Target, a DUF1987 domain-containing protein from Bacteroidota bacterium: MELLRIESTKFTPGILLDPHTHVLEFYGFSLPENAIEFYDPVIHWIANYKNKILSMSAFPNIHVIFKFSYFNSSSLRKIIEIFGHFSELYHKGVPITISWQYDSEDLSMAESGKEIGEIAKIPVTLVAYN

Starting binder, an antibody Fv with heavy chain (HC) and light chain (LC) variable domains: VH: EVQLQESGPSLVKPSQTLSLTCSVTGDSVTSKEWSWIRKFPGNKLEYMGYIDELGRTFYHPSLKSRISITRDTSKNQHYLQLSSVTTEDTATYYCANDDMQYWGEGTLVTVSA VL: DIVLTQSPATLSVTPGDSVSLSCRASQSVWDLLHWYQQKSHESPRLLIKYGHLRQSGIPSRFSGSGSGTDFTLSINSVETEDFGMYFCQQEYSYSFTFGGGTKLEIK

Predicted structure:
């Protein structure tokens, strides 16, 4: 399967999903006019990636990195759906880690990462920067 | 703590426009998404739509031709307008915040000749 | 629209009974399903978010379980203050929908 790259804009996140290095990155601002239209291709890619990983005889280490500056409620619903796929990998024994990076002055973003991990039932590592 | 309060007329005639105000305290109308919900006689709840942080709106498809949600940032208020009402629009109208944890008290609007 | 079917429509119980309220979605909503209580002349009160997360101030006798299409709200040892309407609500689609409700009433 091919790498997925979406360049960031003022209102939409940058996304880089590399199926060869197993590094999955989400960053920037998430205020798309239509969160379903923006995120569903990404979720489709992740669902296919998840199924491919689960079919392997030995699981790779997967590293997921979130570095949002902001996201709205419609984006949150899609982020929770994405975390649902990562949670399935985690509970099936795939060595997946989720790094939630946040500006040290943005404690609300840190709390968001913690809460999403609780919703999706997967450990999230909170990583402050600055 | 976020508080929401609906206000507006309790009686509207058929074919007129229903206009309601939601006054928000404890948060900014520009920092969140804000929703309108209505409850019909018989306990049926219907989600109507929202206005987002940038002033963009989403409307339930069944209402899209008749609904308008707007805001006034200086008054920290958002508004519902529903045009061409019929008796079937009689309901208790609520405003709520983005995760619907905080709801207004609701205001009953009766559409009657 | 995603249809949420709640059952039973009415549940008559004696205080102290334990009960389960069902919500079934017409398609998977993942964990994006919430439970509300509404007593007469009150606004809806959020009880459980995302299928299982009990909200602050909600008594521990309330619990939620399920994912995908089948969700359950459980009340262990019903108290007199628990009587009223219970609604599920999905936020998987922009066209959020509510179930028809379950009325919990004294036997």
């Amino acid at each position: 399967m091919e790498l997925l790259r979406i360049e960031s804009t003022k209102f939409t996140p940058g996304i880089l999903l590399d199926p060869h290095t197993h590094v999955l990155e989400f960053y920037g601002f998430s205020l798309p006019e239509n969160a379903i239209e923006f995120y569903d291709p990404v979720i489709h890619w992740i669902a296919n990636y998840k199924n491919k990983i689960l079919s392997m005889s030995a699981f790779p280490n997967i590293h997921v990195i979130f570095k949002f500056s902001y996201f709205n409620s419609s984006s949150l619903r899609k982020i929770i759906e994405i975390f649902g796929h990562f949670s399935e990998l985690y509970h099936k024994g795939v060595p997946i880690t989720i790094s939630w990076q946040y500006d040290s002055e943005d404690l609300s973003m840190a709390e968001s990462g913690k809460e999403i991990g609780e919703i999706a039932k997967i450990p999230v590592t909170l990583v402050a920067y600055n | 703590e976020v508080q929401l309060q609906e206000s507006g007329p309790s009686l509207v005639k058929p074919s007129q426009t229903l206009s309601l105000t939601c006054s928000v305290t404890g948060d900014s109308v520009t920092s969140k998404e804000w929703s309108w919900i209505r409850k019909f006689p018989g306990n049926k709840l219907e989600y109507m739509g929202y206005i987002d942080e940038l002033g963009r709106t989403f409307y339930h498809p069944s209402l899209k031709s008749r609904i308008s949600i707007t805001r006034d940032t200086s008054k920290n208020q958002h508004y519902l307008q529903l045009s061409s009402v019929t008796t079937e629009d009689t309901a208790t109208y609520y405003c709520a915040n983005d995760d619907m944890q905080y709801w207004g008290e609701g205001t009953l609007v009766t559409v009657s000749a | 629209d995603i249809v949420l079917t709640q059952s039973p429509a009415t549940l008559s119980v004696t205080p102290g009974d334990s009960v389960s309220l069902s919500c079934r979605a017409s398609q998977s909503v993942w964990d994006l399903l919430h439970w509300y209580q509404q007593k007469s002349h009150e606004s809806p009160r959020l009880l459980i978010k995302y299928g299982h997360l009990r909200q602050s101030g909600i008594p521990s006798r309330f619990s939620g379980s399920g994912s995908g299409t089948d969700f359950t709200l459980s009340i262990n040892s019903v108290e007199t203050e628990d009587f009223g309407m219970y609604f599920c609500q999905q936020e998987y689609s922009y066209s959020f929908t509510f179930g028809g409700g379950t009325k919990l009433e004294i036997k």

The structures and the binding outcomes here are all computed, not measured; they are plausible but untested. Antibody residues are numbered sequentially along each chain, not by an antibody numbering scheme. Residues marked HC or LC belong to the binder; the others belong to the target. Each variant is compared with the template, the best design so far.

The site combines helical surface with nearby loops. One helix presents Ser73, Ser74, Arg77, Ile80, Glu81 and His85; another stretch offers Glu115, Glu118, Ile119 and Ala120, with Lys121 just beyond. Phe11, Leu31, Glu33 and Tyr70 lie in loops. The surface is therefore mixed: greasy patches at Ile80 and Ile119, positive charge at Arg77 and Lys121, negative charge at Glu33 and Glu81.

In the starting model, the heavy chain covers the loops and the start of the first helix. HC Glu53 hydrogen-bonds to Tyr70, HC Leu54 rests on Phe11, and HC Asp98 hydrogen-bonds to Ser73. The light chain covers the rest, with LC Trp30 against Glu81, Gly84 and His85, LC Tyr50 against Ile80 and Ile119, and LC Phe96 against Arg77.

## LC W30N/Y50R

Per the model, binding after LC W30N/Y50R, relative to the template, moves sharply downward. The starting design remains the template. LC Trp30, in CDR-L1, hydrogen-bonds to Glu81 and covers Gly84 and His85. LC Tyr50, in CDR-L2, lies against Ile80 and Ile119. The model cannot place either replacement with confidence, so no new contacts can be read. A likely reason is the loss of two large aromatic surfaces, though the edits' separate shares are unknown.

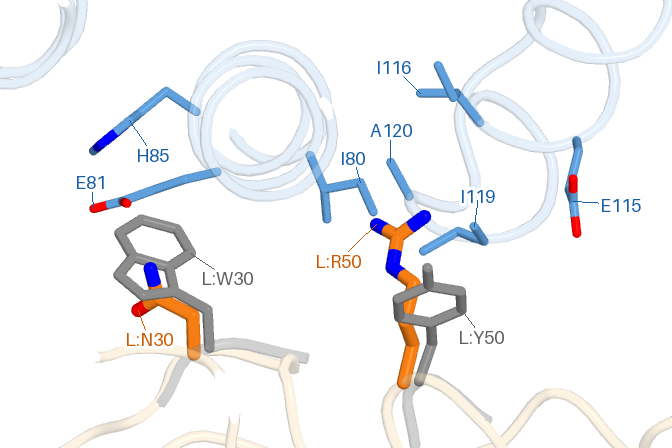
LC W30N/Y50R laid onto the template's pose, near target residues Ile80, Glu81, His85, Glu115, Ile116, Ile119 and Ala120; old side chains are gray, new ones orange and target residues blue. In every panel, a dashed line is a polar contact in that particular model; the description keeps to bonds found in a majority of the models.

## LC H52F/F96L

With LC H52F/F96L in place, predicted binding falls by a wide margin, and the template stays the same. LC His52, in CDR-L2, packs against Ile119 and Lys121. LC Phe96, in CDR-L3, packs against Arg77. Neither new side chain has a reliable modeled position. Leu96 is still nonpolar but lacks an aromatic ring, which may matter beside Arg77; the pairing with H52F leaves that open.

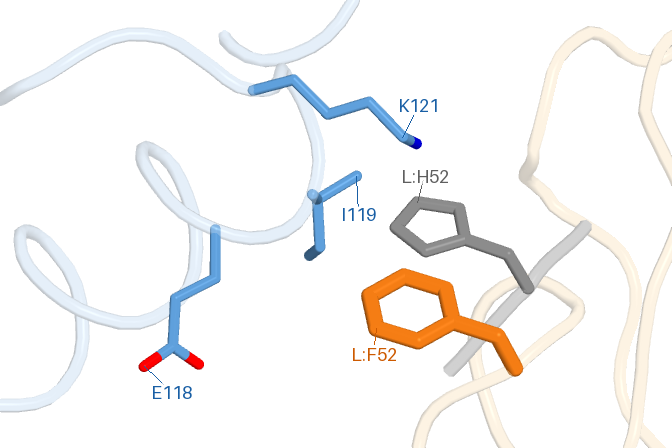
Close-up of LC H52F, with target residues Glu118, Ile119 and Lys121.

## HC R56F / LC Y94D

The predicted effect of HC R56F / LC Y94D on binding is favorable, and this variant becomes the template. HC Arg56, in CDR-H2, hydrogen-bonds to the backbone of Leu31 and packs on Glu33; Phe56 keeps only the packing. LC Tyr94, in CDR-L3, hydrogen-bonds to the backbone of Ala35 and touches Ile36 and Ser74; Asp94 keeps only Ile36.

The gains appear at an unedited residue. HC Glu33 now forms a salt bridge with Arg77 and hydrogen bonds to both the side chain and the backbone of Ser74. This pairing of opposite charges may outweigh the lost contacts, but the model does not show which edit deserves credit.

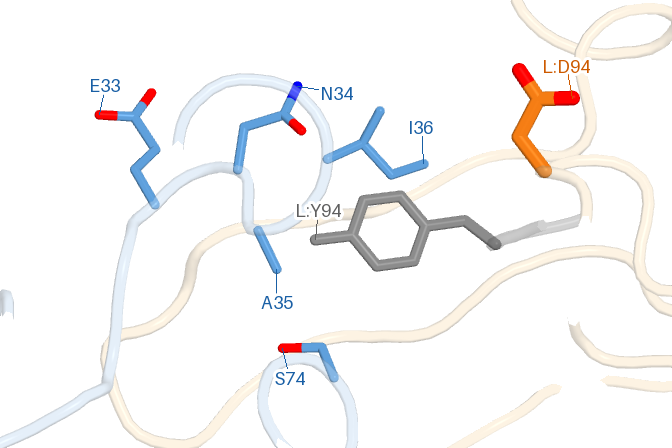
Close-up of LC Y94D, with target residues Glu33, Asn34, Ala35, Ile36 and Ser74.

## HC D52G

Basically, HC D52G pushes predicted binding downward, so the template does not change. HC Asp52, in CDR-H2, sits at the edge of the interface, making only slight contact with Pro32, Glu33 and Asn72. Gly52 has no side chain to reach them and makes no lasting contact. Losing that small polar contribution may explain part of the drop, although the original contacts are too weak to account for it firmly.

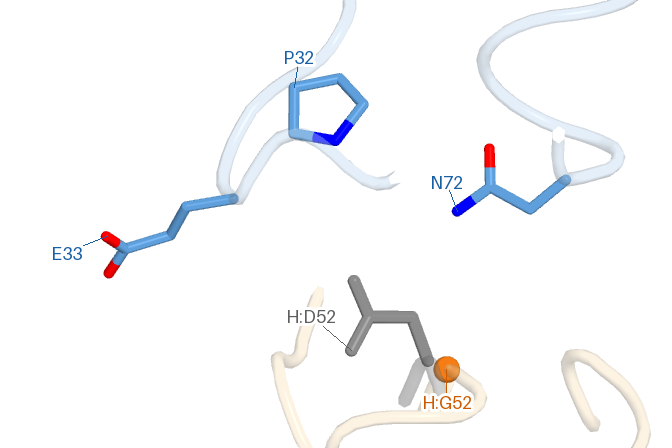
Close-up of HC D52G, with target residues Pro32, Glu33 and Asn72.

## LC F96E

The modeled complex suggests that LC F96E, versus the template, loosens binding to the target. The template is kept. LC Phe96 lies against Arg77, and Glu96 replaces that packing with a salt bridge to the same residue. LC Asp94 also gains a salt bridge with Arg77, while LC Asp31 loses one with Lys121.

On charge alone, Glu96 looks well matched to Arg77. The predicted loss suggests that the aromatic surface of Phe is worth more here than another negative charge.

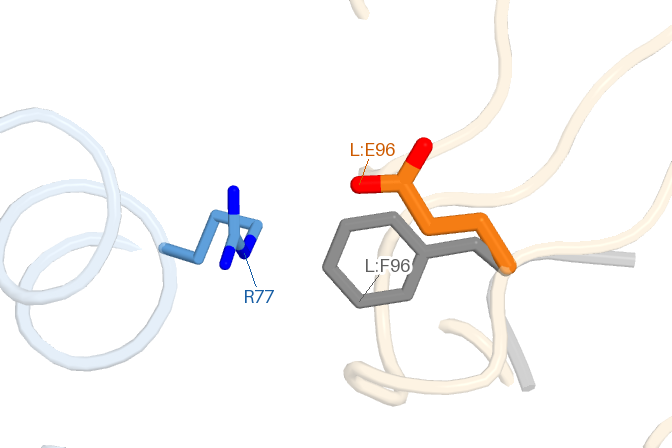
Close-up of LC F96E, with target residue Arg77.

## LC H52F/F96G

Per the model, binding after LC H52F/F96G, relative to the template, moves downward, and the template carries on. In the template, LC His52 hydrogen-bonds to the backbone of Glu118 and packs on Ile119. Phe52 retains the packing but not the hydrogen bond. At position 96, Gly has no side chain to cover Arg77, and its contact disappears. The salt bridge between HC Glu33 and Arg77 is also lost. Less polar bonding and less aromatic cover both fit the result, but the two edits cannot be separated.

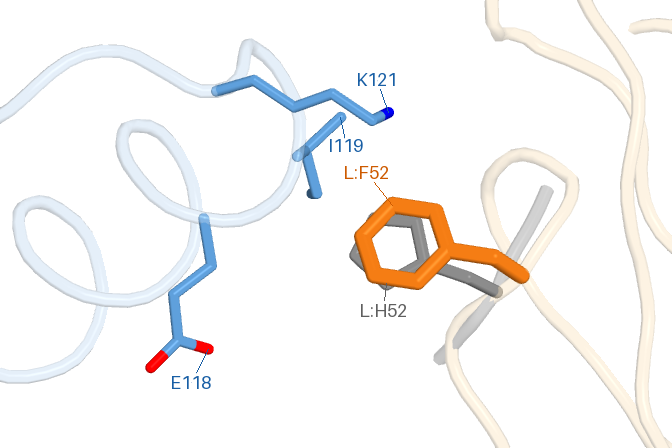
Close-up of LC H52F, with target residues Glu118, Ile119 and Lys121.

## LC Y92E/S95N

With LC Y92E/S95N in place, predicted binding rises, and this variant becomes the template. LC Tyr92, in CDR-L3, hydrogen-bonds to Glu81 and packs on it. Glu92 instead places a negative charge near the negative Glu81, normally an unfavorable arrangement. Position 95 has no steady target contact before or after.

Elsewhere, LC Trp30 gains a hydrogen bond to Glu81, LC Ser93 gains one to Lys78, and HC Leu54 adds packing on Leu31. Against this, HC Glu33 loses its hydrogen bonds to Ser74, and LC Asp31 loses its salt bridge with Lys121. With contacts moving both ways, the improvement is not clearly explained, and neither edit can be credited alone.

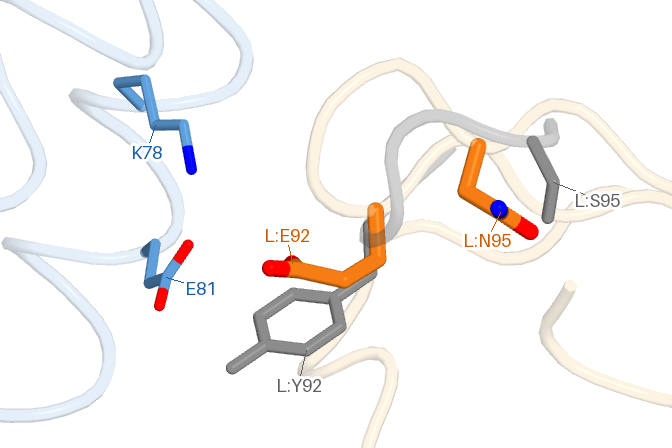
Close-up of LC Y92E/S95N, with target residues Lys78 and Glu81.

## HC D98S / LC H52D

The predicted effect of HC D98S / LC H52D on binding is strongly unfavorable, and the template is retained. HC Asp98, in CDR-H3, hydrogen-bonds to Ser73, whereas Ser98 makes only faint contact there. LC His52 bonds to the backbone of Glu118 and packs on Ile119 and Lys121; Asp52 trades all this for a salt bridge with Lys121.

Hydrogen bonds from HC Glu53 to Tyr70, LC Trp30 to Glu81 and LC Ser93 to Lys78 also vanish. One new charge pair apparently does not repay these combined losses.

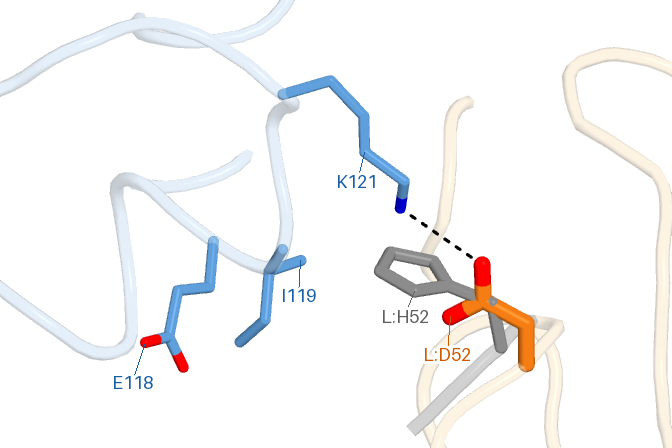
Close-up of LC H52D, with target residues Glu118, Ile119 and Lys121.

## LC Y50H

Basically, LC Y50H pushes predicted binding downward, leaving the template in place. LC Tyr50 packs on Ile80 and Ile119, and His50 still touches both. His is smaller and more polar, so it probably covers these greasy side chains less well. More distant contacts go too: HC Glu53 with Tyr70, HC Leu54 with Phe11, and LC Ser93 with Lys78.

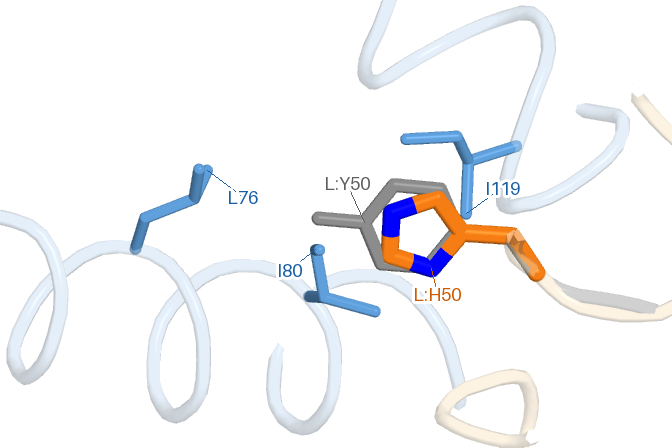
Close-up of LC Y50H, with target residues Leu76, Ile80 and Ile119.

## LC W30H

The modeled complex suggests that LC W30H, versus the template, greatly loosens binding to the target. The template stands. LC Trp30 hydrogen-bonds to Glu81 and spreads over Glu81, Gly84 and His85. His30 keeps only packing on Glu81, and LC Ser93 loses its hydrogen bond to Lys78. The smaller ring likely cannot cover the same area. As the only edit here, W30H ties the predicted loss to this position.

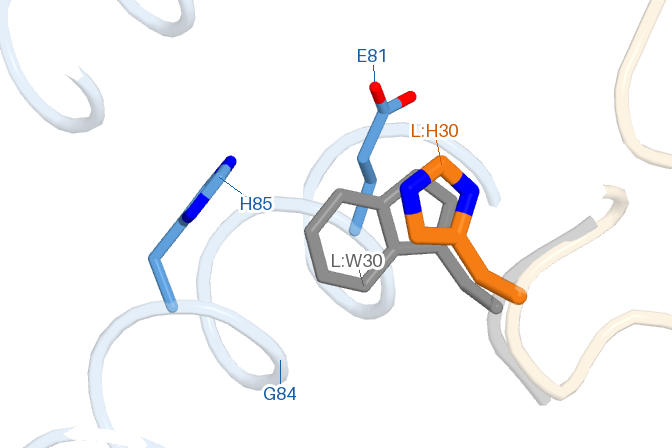
Close-up of LC W30H, with target residues Glu81, Gly84 and His85.

## LC Y50W/F96Q

Per the model, binding after LC Y50W/F96Q, relative to the template, moves far downward, so the template is unchanged. LC Tyr50 sits on Ile80 and Ile119, and LC Phe96 on Arg77. Neither Trp50 nor Gln96 can be positioned with confidence. Trp is aromatic but bulkier than Tyr, while Gln is polar and has no ring. Either change could disturb the fit, and the contacts cannot say which matters more.

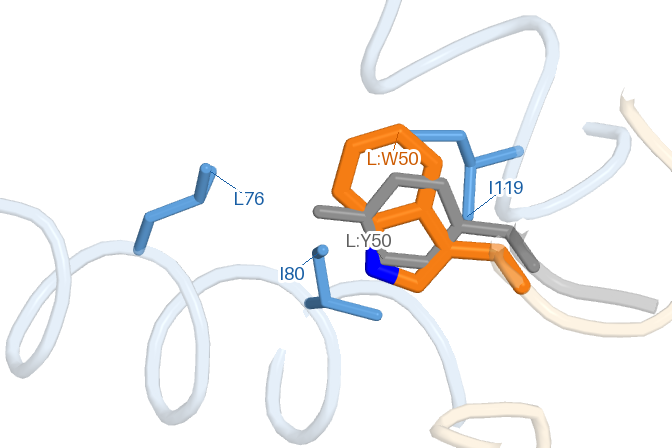
Close-up of LC Y50W, with target residues Leu76, Ile80 and Ile119.

## HC E33I/E53D

With HC E33I/E53D in place, predicted binding falls steeply, and the template remains. HC Glu33, in CDR-H1, packs on Ser73 and forms a salt bridge with Arg77. Ile33 still packs on Ser73 but has no charge to pair with Arg77. In CDR-H2, Asp53 preserves Glu53's hydrogen bond to Tyr70.

HC Leu54 loses Phe11, HC Asp98 loses Ser73, and LC Ser93 loses Lys78. The missing charge pair is a reasonable partial explanation, though E53D may also contribute.

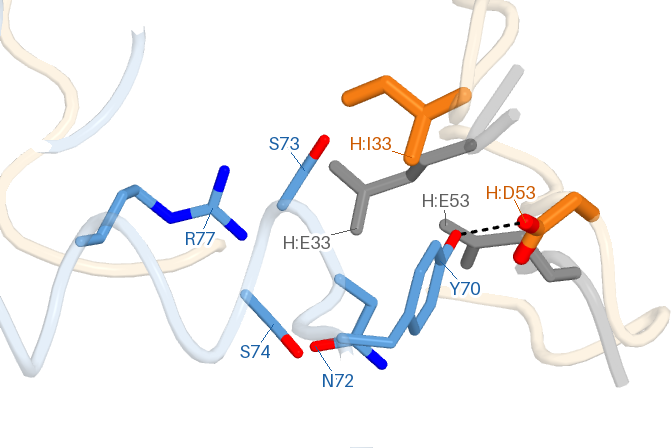
Close-up of HC E33I/E53D, with target residues Tyr70, Asn72, Ser73, Ser74 and Arg77.

## HC Y50D/L54W

The predicted effect of HC Y50D/L54W on binding is strongly unfavorable, and the template holds. Both positions are in CDR-H2. HC Tyr50 just grazes Ser74 and Arg77, and Asp50 makes no steady contact. HC Leu54 packs on Phe11 and Leu31; Trp54 keeps Leu31, gives up Phe11 and reaches Tyr70.

The backbone of LC Glu91 gains a hydrogen bond to Arg77. Three other links disappear: HC Glu33 to Arg77, HC Asp98 to Ser73, and LC Trp30 to Glu81. The larger Trp may not fit where Leu does, but Y50D could share the blame.

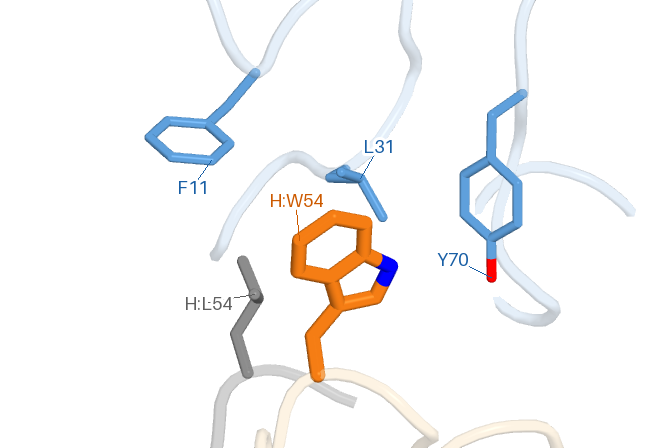
Close-up of HC L54W, with target residues Phe11, Leu31 and Tyr70.

## HC F56H

Basically, HC F56H pushes predicted binding downward, and the template is kept. HC Phe56 packs on Glu33, as does His56. HC Glu33 even gains a hydrogen bond to the backbone of Ser74. However, LC Trp30 loses its hydrogen bond to Glu81, and LC Ser93 loses its bond to Lys78. His offers a smaller, more polar surface than Phe, which may weaken the packing, but the local contacts alone do not settle the matter.

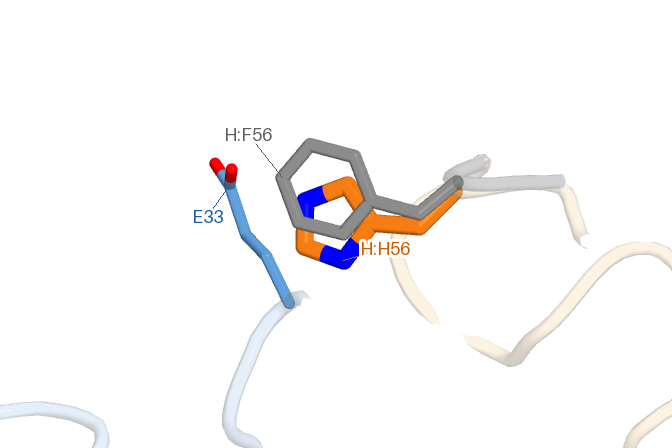
Close-up of HC F56H, with target residue Glu33.

## HC D99G

The modeled complex suggests that HC D99G, versus the template, tightens binding to the target. The variant becomes the template. HC Asp99, in CDR-H3, makes no steady contact with the target, and neither does Gly99. The one listed gain lies elsewhere: HC Glu33 hydrogen-bonds to the backbone of Ser74. Removing a negative charge and a side chain may help the loop indirectly, but the contacts do not demonstrate this.

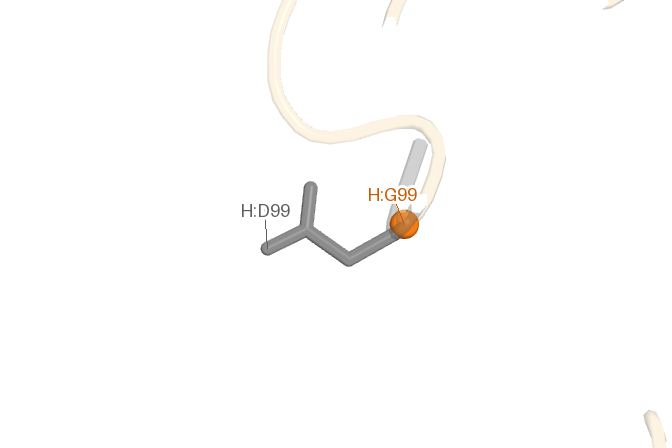
Close-up of HC D99G, where no target residue is near enough to be drawn.

## LC E91D/E92Y

Per the model, binding after LC E91D/E92Y, relative to the template, moves neither up nor down to any clear degree, and the template is not replaced. Both positions are in CDR-L3. Asp91 packs on Arg77 just as Glu91 does. Tyr92 removes the like-charge pairing with Glu81 and restores a hydrogen bond and packing there, but LC Trp30 loses its own hydrogen bond to Glu81. These changes may cancel, though paired edits could also hide opposing effects.

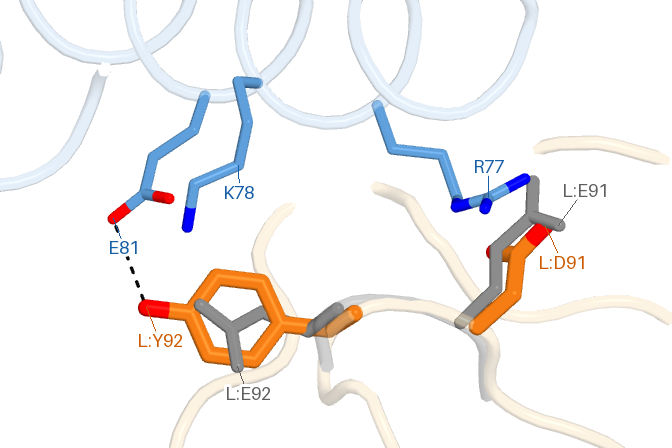
Close-up of LC E91D/E92Y, with target residues Arg77, Lys78 and Glu81.

## LC F96Q

With LC F96Q in place, predicted binding falls, and the template is unaltered. LC Phe96 packs on Arg77, while Gln96 scarcely reaches it. LC Glu91 gains a salt bridge with Arg77, but HC Glu33 loses its hydrogen bond to the backbone of Ser74. Losing the aromatic surface again offers a likely reason, and here no second edit clouds the comparison.

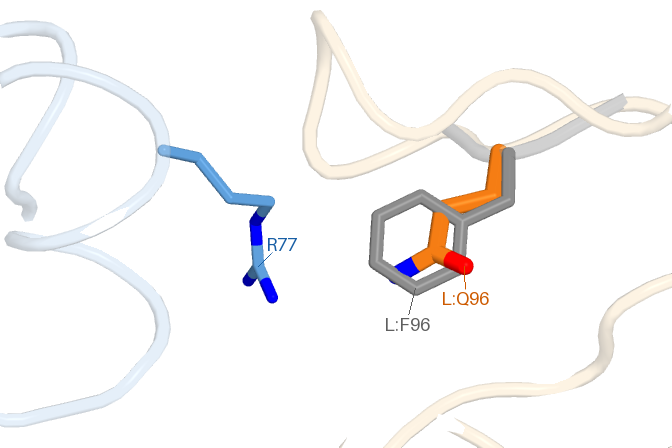
Close-up of LC F96Q, with target residue Arg77.

## The best design and its lessons

The best design overall is the template that emerged from HC D99G. It combines HC R56F and D99G with LC Y92E, Y94D and S95N, and its predicted binding is far stronger than the starting design's.

Final binder: VH: EVQLQESGPSLVKPSQTLSLTCSVTGDSVTSKEWSWIRKFPGNKLEYMGYIDELGFTFYHPSLKSRISITRDTSKNQHYLQLSSVTTEDTATYYCANDGMQYWGEGTLVTVSA VL: DIVLTQSPATLSVTPGDSVSLSCRASQSVWDLLHWYQQKSHESPRLLIKYGHLRQSGIPSRFSGSGSGTDFTLSINSVETEDFGMYFCQQEESDNFTFGGGTKLEIK

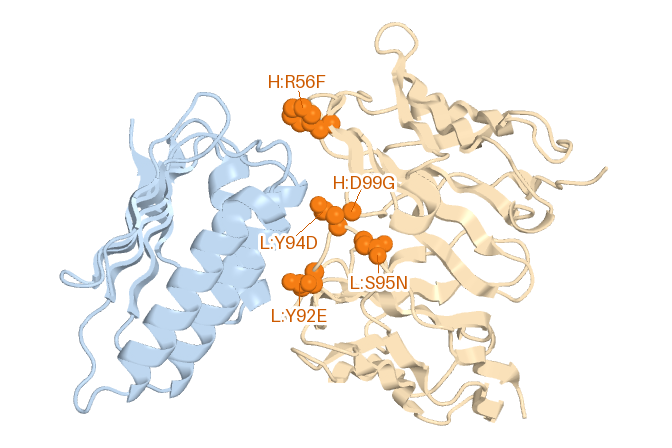
The whole final complex, with the target pale blue, the binder pale orange, and side chains that differ from the start shown as orange spheres.

The predictions favor a binder that places broad aromatic side chains on the light-chain side of this site. Trp at LC 30 covers Glu81, Gly84 and His85, and the smaller His is much worse on its own. Tyr at LC 50 suits Ile80 and Ile119 better than His; Arg and Trp also fare badly there, but only in combinations. Phe at LC 96 is preferred over Glu or Gln beside Arg77, even though Glu can form a salt bridge. Leu and Gly also appear only in losing pairs.

Arg77 does seem to welcome negative charge at other positions. In the final model, HC Glu33 and LC Asp94 both form salt bridges with it. Keeping HC Glu33 is sensible, although its one replacement was paired with another edit. LC Asp94 likewise arrived with HC R56F, so its own value is unproven. At HC 56, Phe is favored over His, while its advantage over Arg remains tied to LC Y94D.

Several polar or compact side chains also look worth keeping: HC Asp52 at the edge, HC Glu53 near Tyr70, HC Leu54 between Phe11 and Leu31, HC Asp98 at Ser73, and LC His52 near Glu118 and Ile119. Only HC Asp52 was tested alone. LC 92 appears tolerant, since Glu and Tyr give similar predictions in paired edits. HC Gly99 is favored over Asp despite touching nothing.

The main things to avoid are shrinking the aromatic contacts at LC 30, 50 and 96, and assuming that a new salt bridge will pay for lost packing.